The target was a chemotaxis protein from Paracoccus.

Target sequence: MSALRQHTEPEVQGSLRDALDRASVEARRIAVALAQIDEALGAMLEVTDGSAQSLQVADLLRQEVEGLSVFLALVAQQTPPDQPFDPSGAGSALDLRAQSLRLTGETRVPDHDPQDDLWGHAGG

Starting nanobody, numbered sequentially along the chain: QVQLQESGGGLVQPGGSLRLSCAASGSGFSIYSVGWYRQPPGKQREWVATILPEGITGYADSVKGRFAISRDNAKNTVYLQMNDLKPEDTAVYYCNASRDGSNSWGQGTQVTVSS

Predicted complex (target, then binder):
């Protein structure tokens, strides 16, 4: 694997397709979290009338992020499966380390992150 | 991992129809994105259509309106209905199941559209 130093410097096993798929999954992760927040806010805000507009904005945001996830998944499907891509440069620009790790595929054992609690109440 | 078997290819006249099947064995098929790809003679493999786990579909412009992808999770099968077939649709058709960096390809089924 290390025979061609300059062309294999990143040693990224992933591809452009994989990077786009990881981005799609990240967007879906966010959309799921937004849906859970929206449901929780709806239950709390049943007490007040002024909250209806905020719930509409949150639901619109959830829909937009779901759309982003779908778009990224379909773009990933259009890319050649073997086109190499090094996500490390893009990942290093991100402020949140856990997000960067998910998007670059650096986590080999992915279920150690406490933030997984945001995706489900089952602890999955 | 999932193992895939394509079927339903054959020889058909222009304007005809075929229905391809991609049957999966193994666990977890319902959470995979499944795509159809084709490799025309002497050309690179190209994307045809995809169905996401949620059932949302996407199509290449060249087949939009003529092809329809669908999935039956109970049978672990994805279908490609191909209508109004044209000679340029002649290719080996492959299905691909992908999820979180994992890819499985079928062995392909030949579709030939010829007068």
């Amino acid at each position: 694997m290390s025979a061609l130093r300059q062309h294999t410097e990143p040693e990224v096993q992933g591809s452009l397709r994989d990077a786009l798929d990881r981005a799609s999954v990240e967007a879906r992760r966010i959309a799921v979290a937004l849906a859970q927040i929206d449901e929780a806010l709806g239950a709390m805000l049943e007490v007040t009338d002024g909250s209806a507009q905020s719930l509409q904005v949150a639901d619109l945001l959830r829909q937009e992020v779901e759309g982003l996830s779908v778009f990224l998944a379909l773009v990933a499907q259009q890319t050649p499966p073997d086109q190499p891509f090094d996500p490390s440069g893009a990942g290093s620009a991100l402020d949140l380390r856990a997000q960067s790790l998910r998007l670059t595929g650096e986590t080999r054992v992915p279920d150690h992150d406490p933030q997984d609690d945001l995706w489900g109440h089952a602890g999955g | 991992q999932v193992q895939l078997q394509e079927s339903g290819g054959g020889l058909v006249q222009p304007g005809g129809s075929l229905r391809l099947s991609c049957a999966a064995s193994g666990s977890g098929f319902s959470i995979y994105s499944v795509g159809w790809y084709r490799q025309p003679p002497g050309k690179q493999r190209e994307w045809v259509a995809t169905i996401l786990p949620e059932g949302i579909t996407g199509y290449a412009d060249s087949v939009k309106g003529r092809f329809a992808i669908s999935r039956d999770n109970a049978k672990n099968t994805v279908y490609l209905q191909m209508n109004d077939l044209k000679p340029e649709d002649t290719a080996v058709y492959y299905c691909n199941a992908s999820r979180d960096g994992s890819n499985s390809w079928g062995q392909g089924t030949q579709v030939t559209v010829s007068s």

All structures and outcomes described here were computed, not measured in an experiment.

## Variant 1: G35S and T50P

The starting nanobody served as the first working design and received G35S in CDR1 and T50P in CDR2. G35 only grazed target Q77, whereas T50 hydrogen-bonded to Q77 and packed against it and L74. In the predictions, the double mutant looked like a step backward and was dropped. No reliable pose emerged. Proline lacks threonine's hydroxyl and can distort a strand, but serine may also have crowded the site.

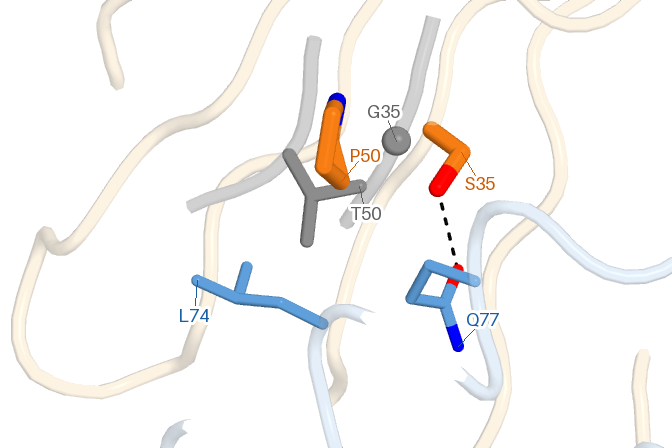
T50P and G35S near target L74 and Q77, with old side chains in gray, new ones in orange and target residues in blue. Throughout, dashed lines are the polar contacts of just the one model drawn; a bond that most other predictions lack is treated as absent in the text.

## Variant 2: D100G

D100G removed a CDR3 side chain that had no lasting contact with the target. With this edit, the nanobody was predicted to bind about as tightly as before, and the working design stayed unchanged. The pose shifted, and the G100 backbone hydrogen-bonded to target D21, apparently without net benefit.

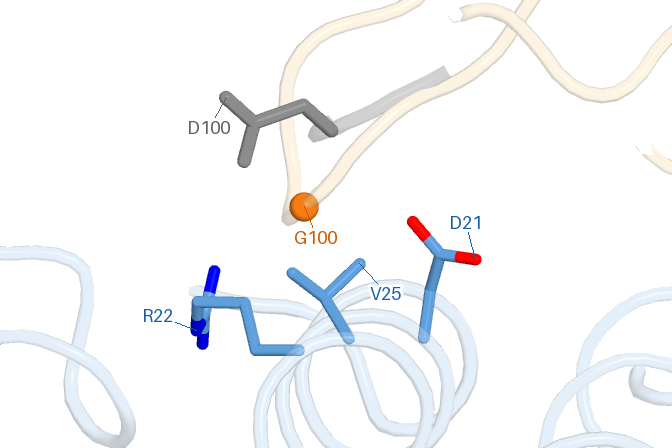
D100G with target D21, R22 and V25.

## Variant 3: S102R

S102R replaced another CDR3 residue that made no stable contact. The edit was predicted to be roughly neutral for binding and was not kept. Although the pose moved, the arginine found no steady partner either, which probably explains the lack of effect.

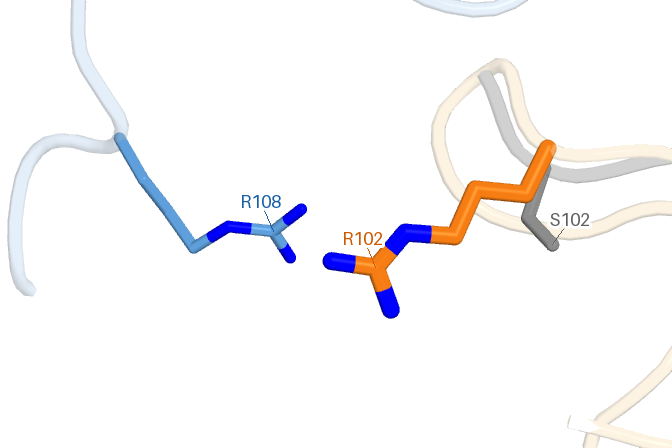
S102R with target R108.

## Variant 4: S98Q and N103Q

Two CDR3 residues became glutamine. S98 had hydrogen-bonded to target Q77, and N103 had brushed target R17. Predicted affinity was neither gained nor lost, so the pair was set aside. In a shifted pose, both glutamines packed against R17 and hydrogen-bonded to it, and Q98 also bonded to target D18 and Q77. The cost of desolvating and ordering long polar side chains may have offset these bonds.

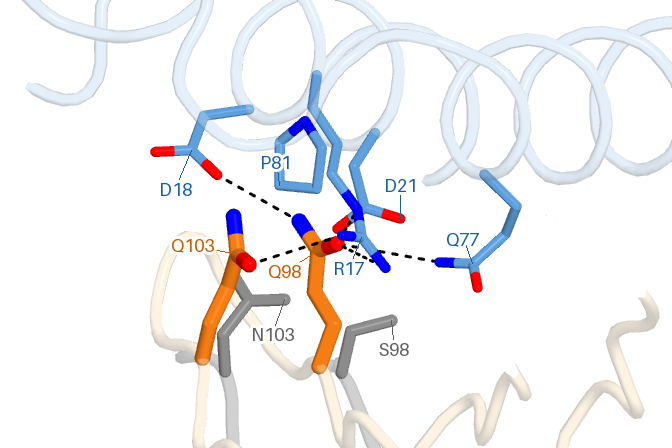
S98Q and N103Q with target R17, D18, D21, Q77 and P81.

## Variant 5: R99Y

Next came R99Y, at a CDR3 position where arginine had no consistent contact. Modelled binding was enhanced, and the variant became the working design. Y99 packed on target V25, and the pose shifted so that binder D100 also lay against V25 while the backbones of D100 and G101 hydrogen-bonded to target D21. An aromatic ring suits an exposed valine, and it probably helped seat the loop along this helix.

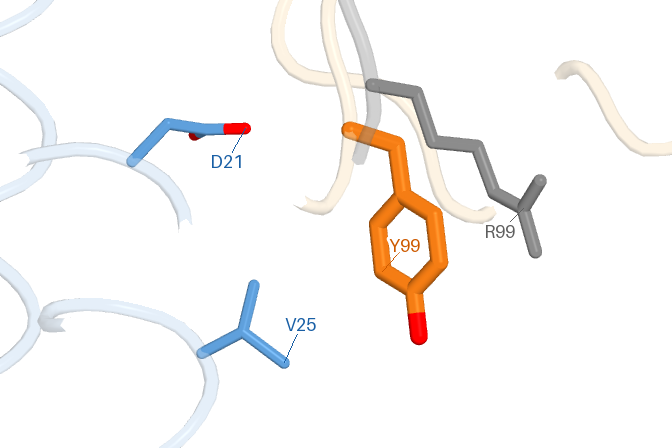
R99Y with target D21 and V25.

## Variant 6: G58Q and G101R

G58Q altered a CDR2 glycine at the edge of target L74, and G101R a CDR3 glycine whose backbone bonded to target D21. This mutant looked like a setback in the predictions and was discarded. Q58 packed on L74 and bonded to target Q78, R101 lay against target T107, and binder S98 picked up a bond to D21. However, the backbone bonds from positions 100 and 101 to D21 disappeared, a loss that may have outweighed the additions.

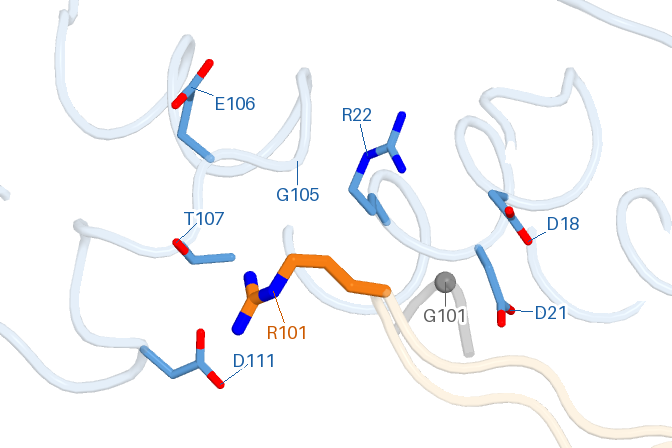
G101R with target D18, D21, R22, G105, E106, T107 and D111.

## Variant 7: S98T and G101R

G101R was then paired with S98T, changing residues that bonded to target D21 and Q77, respectively. Once both were introduced, the nanobody became a weaker predicted binder, and neither was retained. T98 preserved the Q77 bond, while R101 bonded to the backbone of target G105 instead of D21. Binder D100 lost both D21 and V25. The repeated loss of D21 bonds cast suspicion on the arginine, although it was never tested alone.

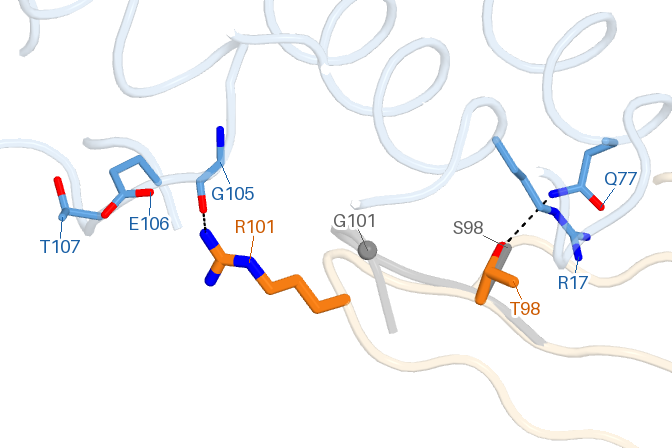
G101R and S98T with target R17, Q77, G105, E106 and T107, the old binder laid onto the new pose.

## Variant 8: D100Y

D100Y replaced an aspartate that now packed on target V25 and bonded through its backbone to D21. Relative to the working design, the edit was predicted to be detrimental and was rejected. Y100 still covered V25, but positions 100 and 101 both lost their D21 bonds, and the salt bridge from binder E54 to target R28 broke. The ring probably displaced the loop.

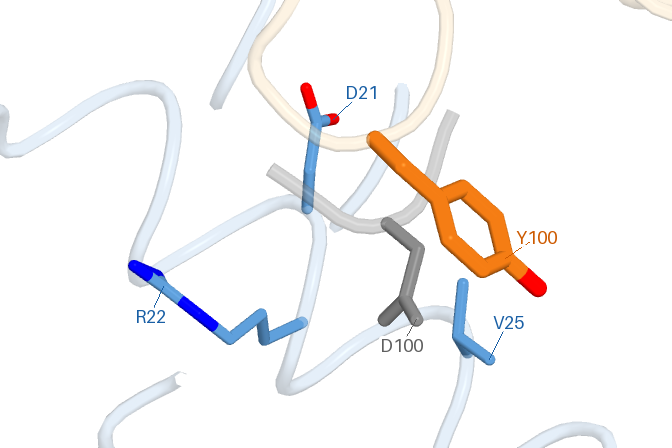
D100Y with target D21, R22 and V25.

## Variant 9: L52I and G101I

L52I changed a CDR2 leucine resting on target V70 and A73, and G101I changed the glycine bonded to target D21. As a result, much of the predicted affinity was lost, and the working design stood. No dependable pose was available to show why. Isoleucine branches close to the backbone, which could have disturbed either the CDR2 packing or the shape of CDR3.

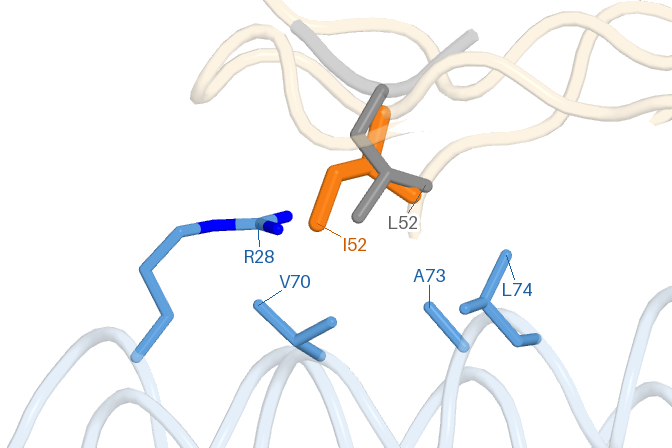
L52I with target R28, V70, A73 and L74.

## Variant 10: S98K and G101I

Here G101I was combined with S98K, again altering the binder's links to target D21 and Q77. Modelled binding was greatly diminished, and the variant was abandoned. Its pose was also uncertain. Lysine may have been repelled by target R17, but all four variants replacing G101 had fared worse, suggesting that the loop needed glycine there.

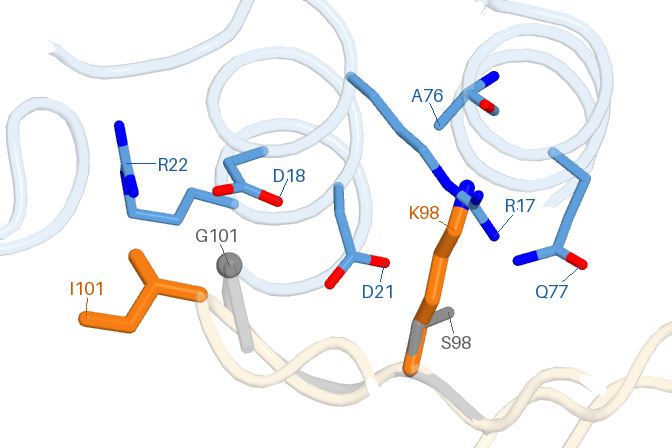
S98K and G101I with target R17, D18, D21, R22, A76 and Q77, the variant laid onto the earlier design's pose.

## Variant 11: D100G and S102R

D100G and S102R were revisited together, now alongside Y99. D100 contacted target D21 and V25, while S102 barely reached D21. The combination looked like an improvement in the predictions and became the working design.

G100 kept the backbone bond to D21. R102 hydrogen-bonded to the backbone of target V109 and P110 and formed a salt bridge with D111, despite lying near the positive R108. Binder I31 gained packing on D111, and Y99 on V109. The interface thus spread onto a target loop whose carbonyls and acidic side chain suit arginine. Each edit had been neutral alone in the starting nanobody, so the gain may have depended on their pairing, on Y99, or on both.

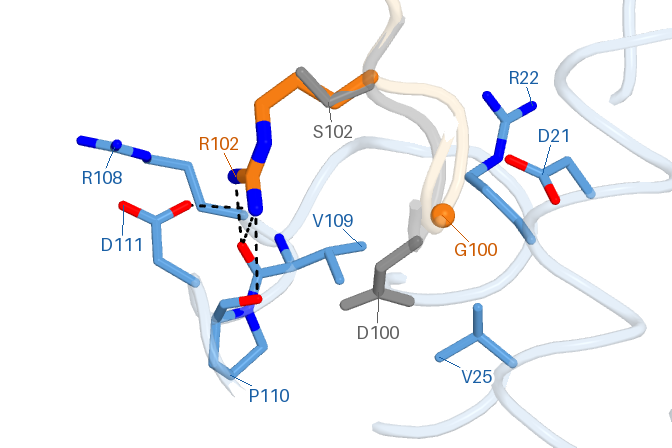
D100G and S102R with target D21, R22, V25, R108, V109, P110 and D111, the old binder laid onto the new pose.

## Variant 12: T50V and L52R

Two CDR2 edits followed, T50V and L52R. T50 bonded to target Q77 and packed on it and L74, while L52 covered V70, A73 and L74. With these edits the nanobody was expected to bind more weakly, so they were not adopted. V50 kept only its packing on Q77, and R52 no longer touched A73. Losing a hydroxyl and placing a charge on a hydrophobic patch were both plausible causes.

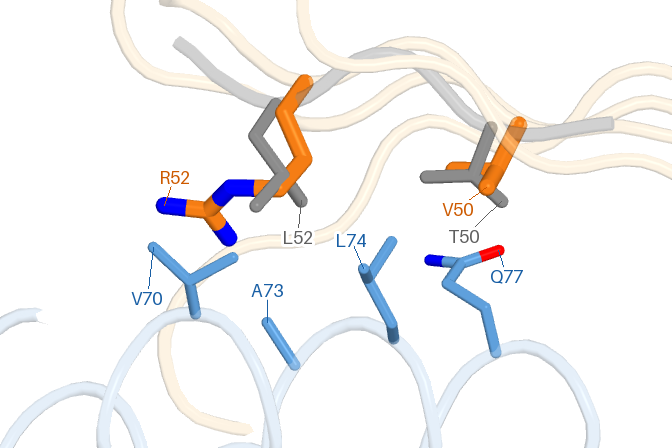
L52R and T50V with target V70, A73, L74 and Q77.

## Variant 13: S33N and G58N

S33N in CDR1 and G58N in CDR2 replaced residues that only skimmed target Q77 and L74, respectively. The pair was predicted to benefit binding and was carried into the working design. N33 lay loosely near target D21, A73 and Q77, and N58 near L74 and Q78. Meanwhile, binder W47 stopped packing on Q77, and T50 on L74. These contacts did not explain the gain, and neither edit could be credited separately.

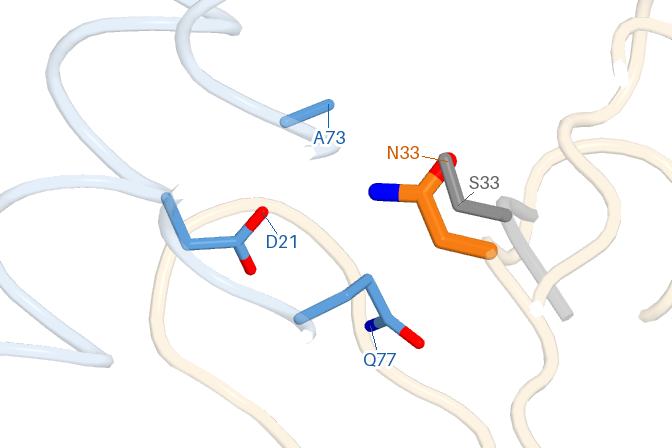
S33N with target D21, A73 and Q77.

## Variant 14: G35D and S98W

G35D and S98W enlarged two small binder residues beside target Q77, which G35 grazed and S98 hydrogen-bonded. Predicted affinity fell sharply, and both edits were discarded. D35 formed a salt bridge with target R17, and W98 packed on D21, A73, A76 and Q77. Yet the Q77 bond from position 98 was gone, as were those from framework Y37 to the side chain and backbone of Q77. The added bulk probably disrupted this polar network.

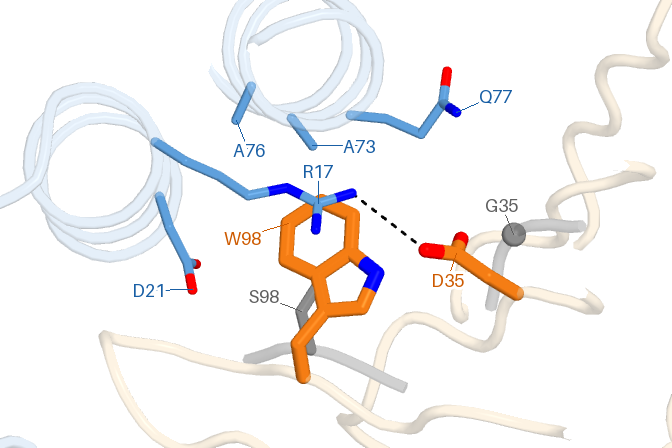
S98W and G35D with target R17, D21, A73, A76 and Q77.

## Variant 15: G100I

G100I was examined next, at a glycine whose backbone bonded to target D21. Computed binding was strongly reduced, and the glycine stayed. I100 packed on target V109, but positions 99 and 100 lost their D21 bonds, and binder I31 came away from target D111 and H112. As with tyrosine earlier, a bulky side chain seemed to keep the loop backbone from D21.

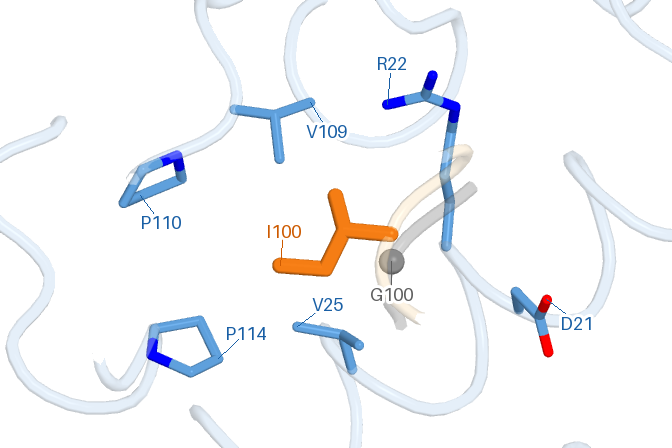
G100I with target D21, R22, V25, V109, P110 and P114.

## Variant 16: G100Q and R102K

G100Q altered the same D21-bonded glycine, and R102K replaced the arginine that bonded to the backbone of target V109 and P110. The mutant looked like a large step backward in the predictions and was not kept. Q100 packed on target V25, but the same D21 bonds and I31 contacts vanished as with G100I. K102 had no stable partner. Lysine offers fewer hydrogen-bond donors than arginine, although the edit at position 100 might alone have caused the decline.

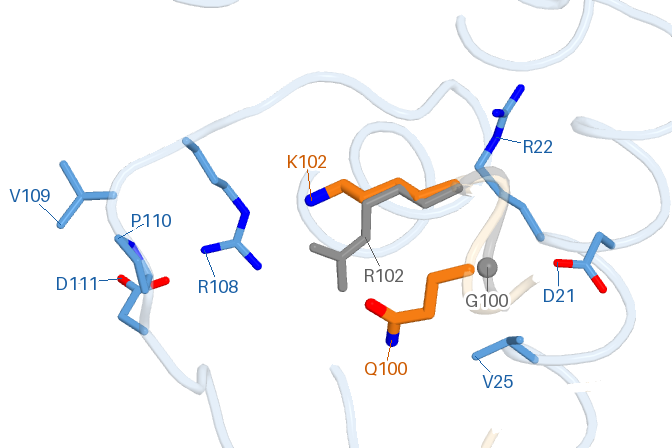
R102K and G100Q with target D21, R22, V25, R108, V109, P110 and D111.

## Variant 17: I31V

I31V shortened a CDR1 side chain that packed on target D111, H112 and D113. The nanobody became neither a tighter nor a weaker predicted binder, and I31 was retained. V31 still touched H112 and D113, suggesting that the contact with D111 contributed little.

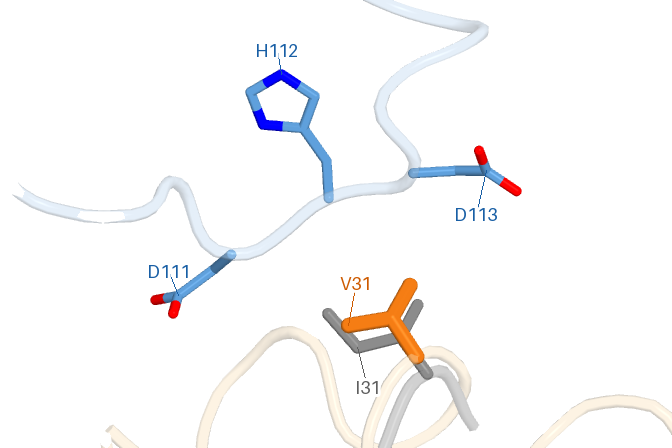
I31V with target D111, H112 and D113.

## The final design

The best design overall was variant 13, carrying S33N, G58N, R99Y, D100G and S102R. It was predicted to bind far better than the starting nanobody, with moderate confidence in the modelled interface.

Final sequence: QVQLQESGGGLVQPGGSLRLSCAASGSGFSIYNVGWYRQPPGKQREWVATILPEGITNYADSVKGRFAISRDNAKNTVYLQMNDLKPEDTAVYYCNASYGGRNSWGQGTQVTVSS

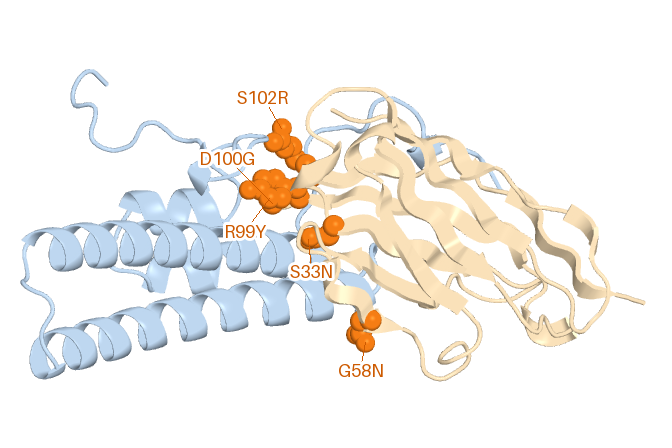
The final complex, with the target in pale blue, the binder in pale orange and side chains that differ from the start as orange spheres.

## What the target wanted

The predictions favored a polar network around target Q77, supplied by binder Y37 and the small hydroxyl side chains of T50 and S98. Binder Y37 and N96 bonded to target R17, and N103 to D18. Hydrophobic side chains lay alongside, with binder L52 on target V70, A73 and L74, I56 on V70, W47 on Q78 and W105 on P81. Asparagines at binder positions 33 and 58 were favored together, for reasons that remained unclear.

In CDR3, the predictions favored tyrosine at 99 against target V25, followed by two glycines, so that all three backbones could bond to target D21. In that setting, arginine at 102 reached the backbone of target V109 and P110, while either isoleucine or valine at binder position 31 packed on the same target loop.

The clearest thing to avoid was bulk at binder position 100, and probably at 101. Variants that removed the T50 hydroxyl, replaced L52, or enlarged G35 were also disfavored, though only in combination with other edits. New side-chain contacts did not improve predicted binding when they came at the expense of the hydrogen bonds to target D21 and Q77.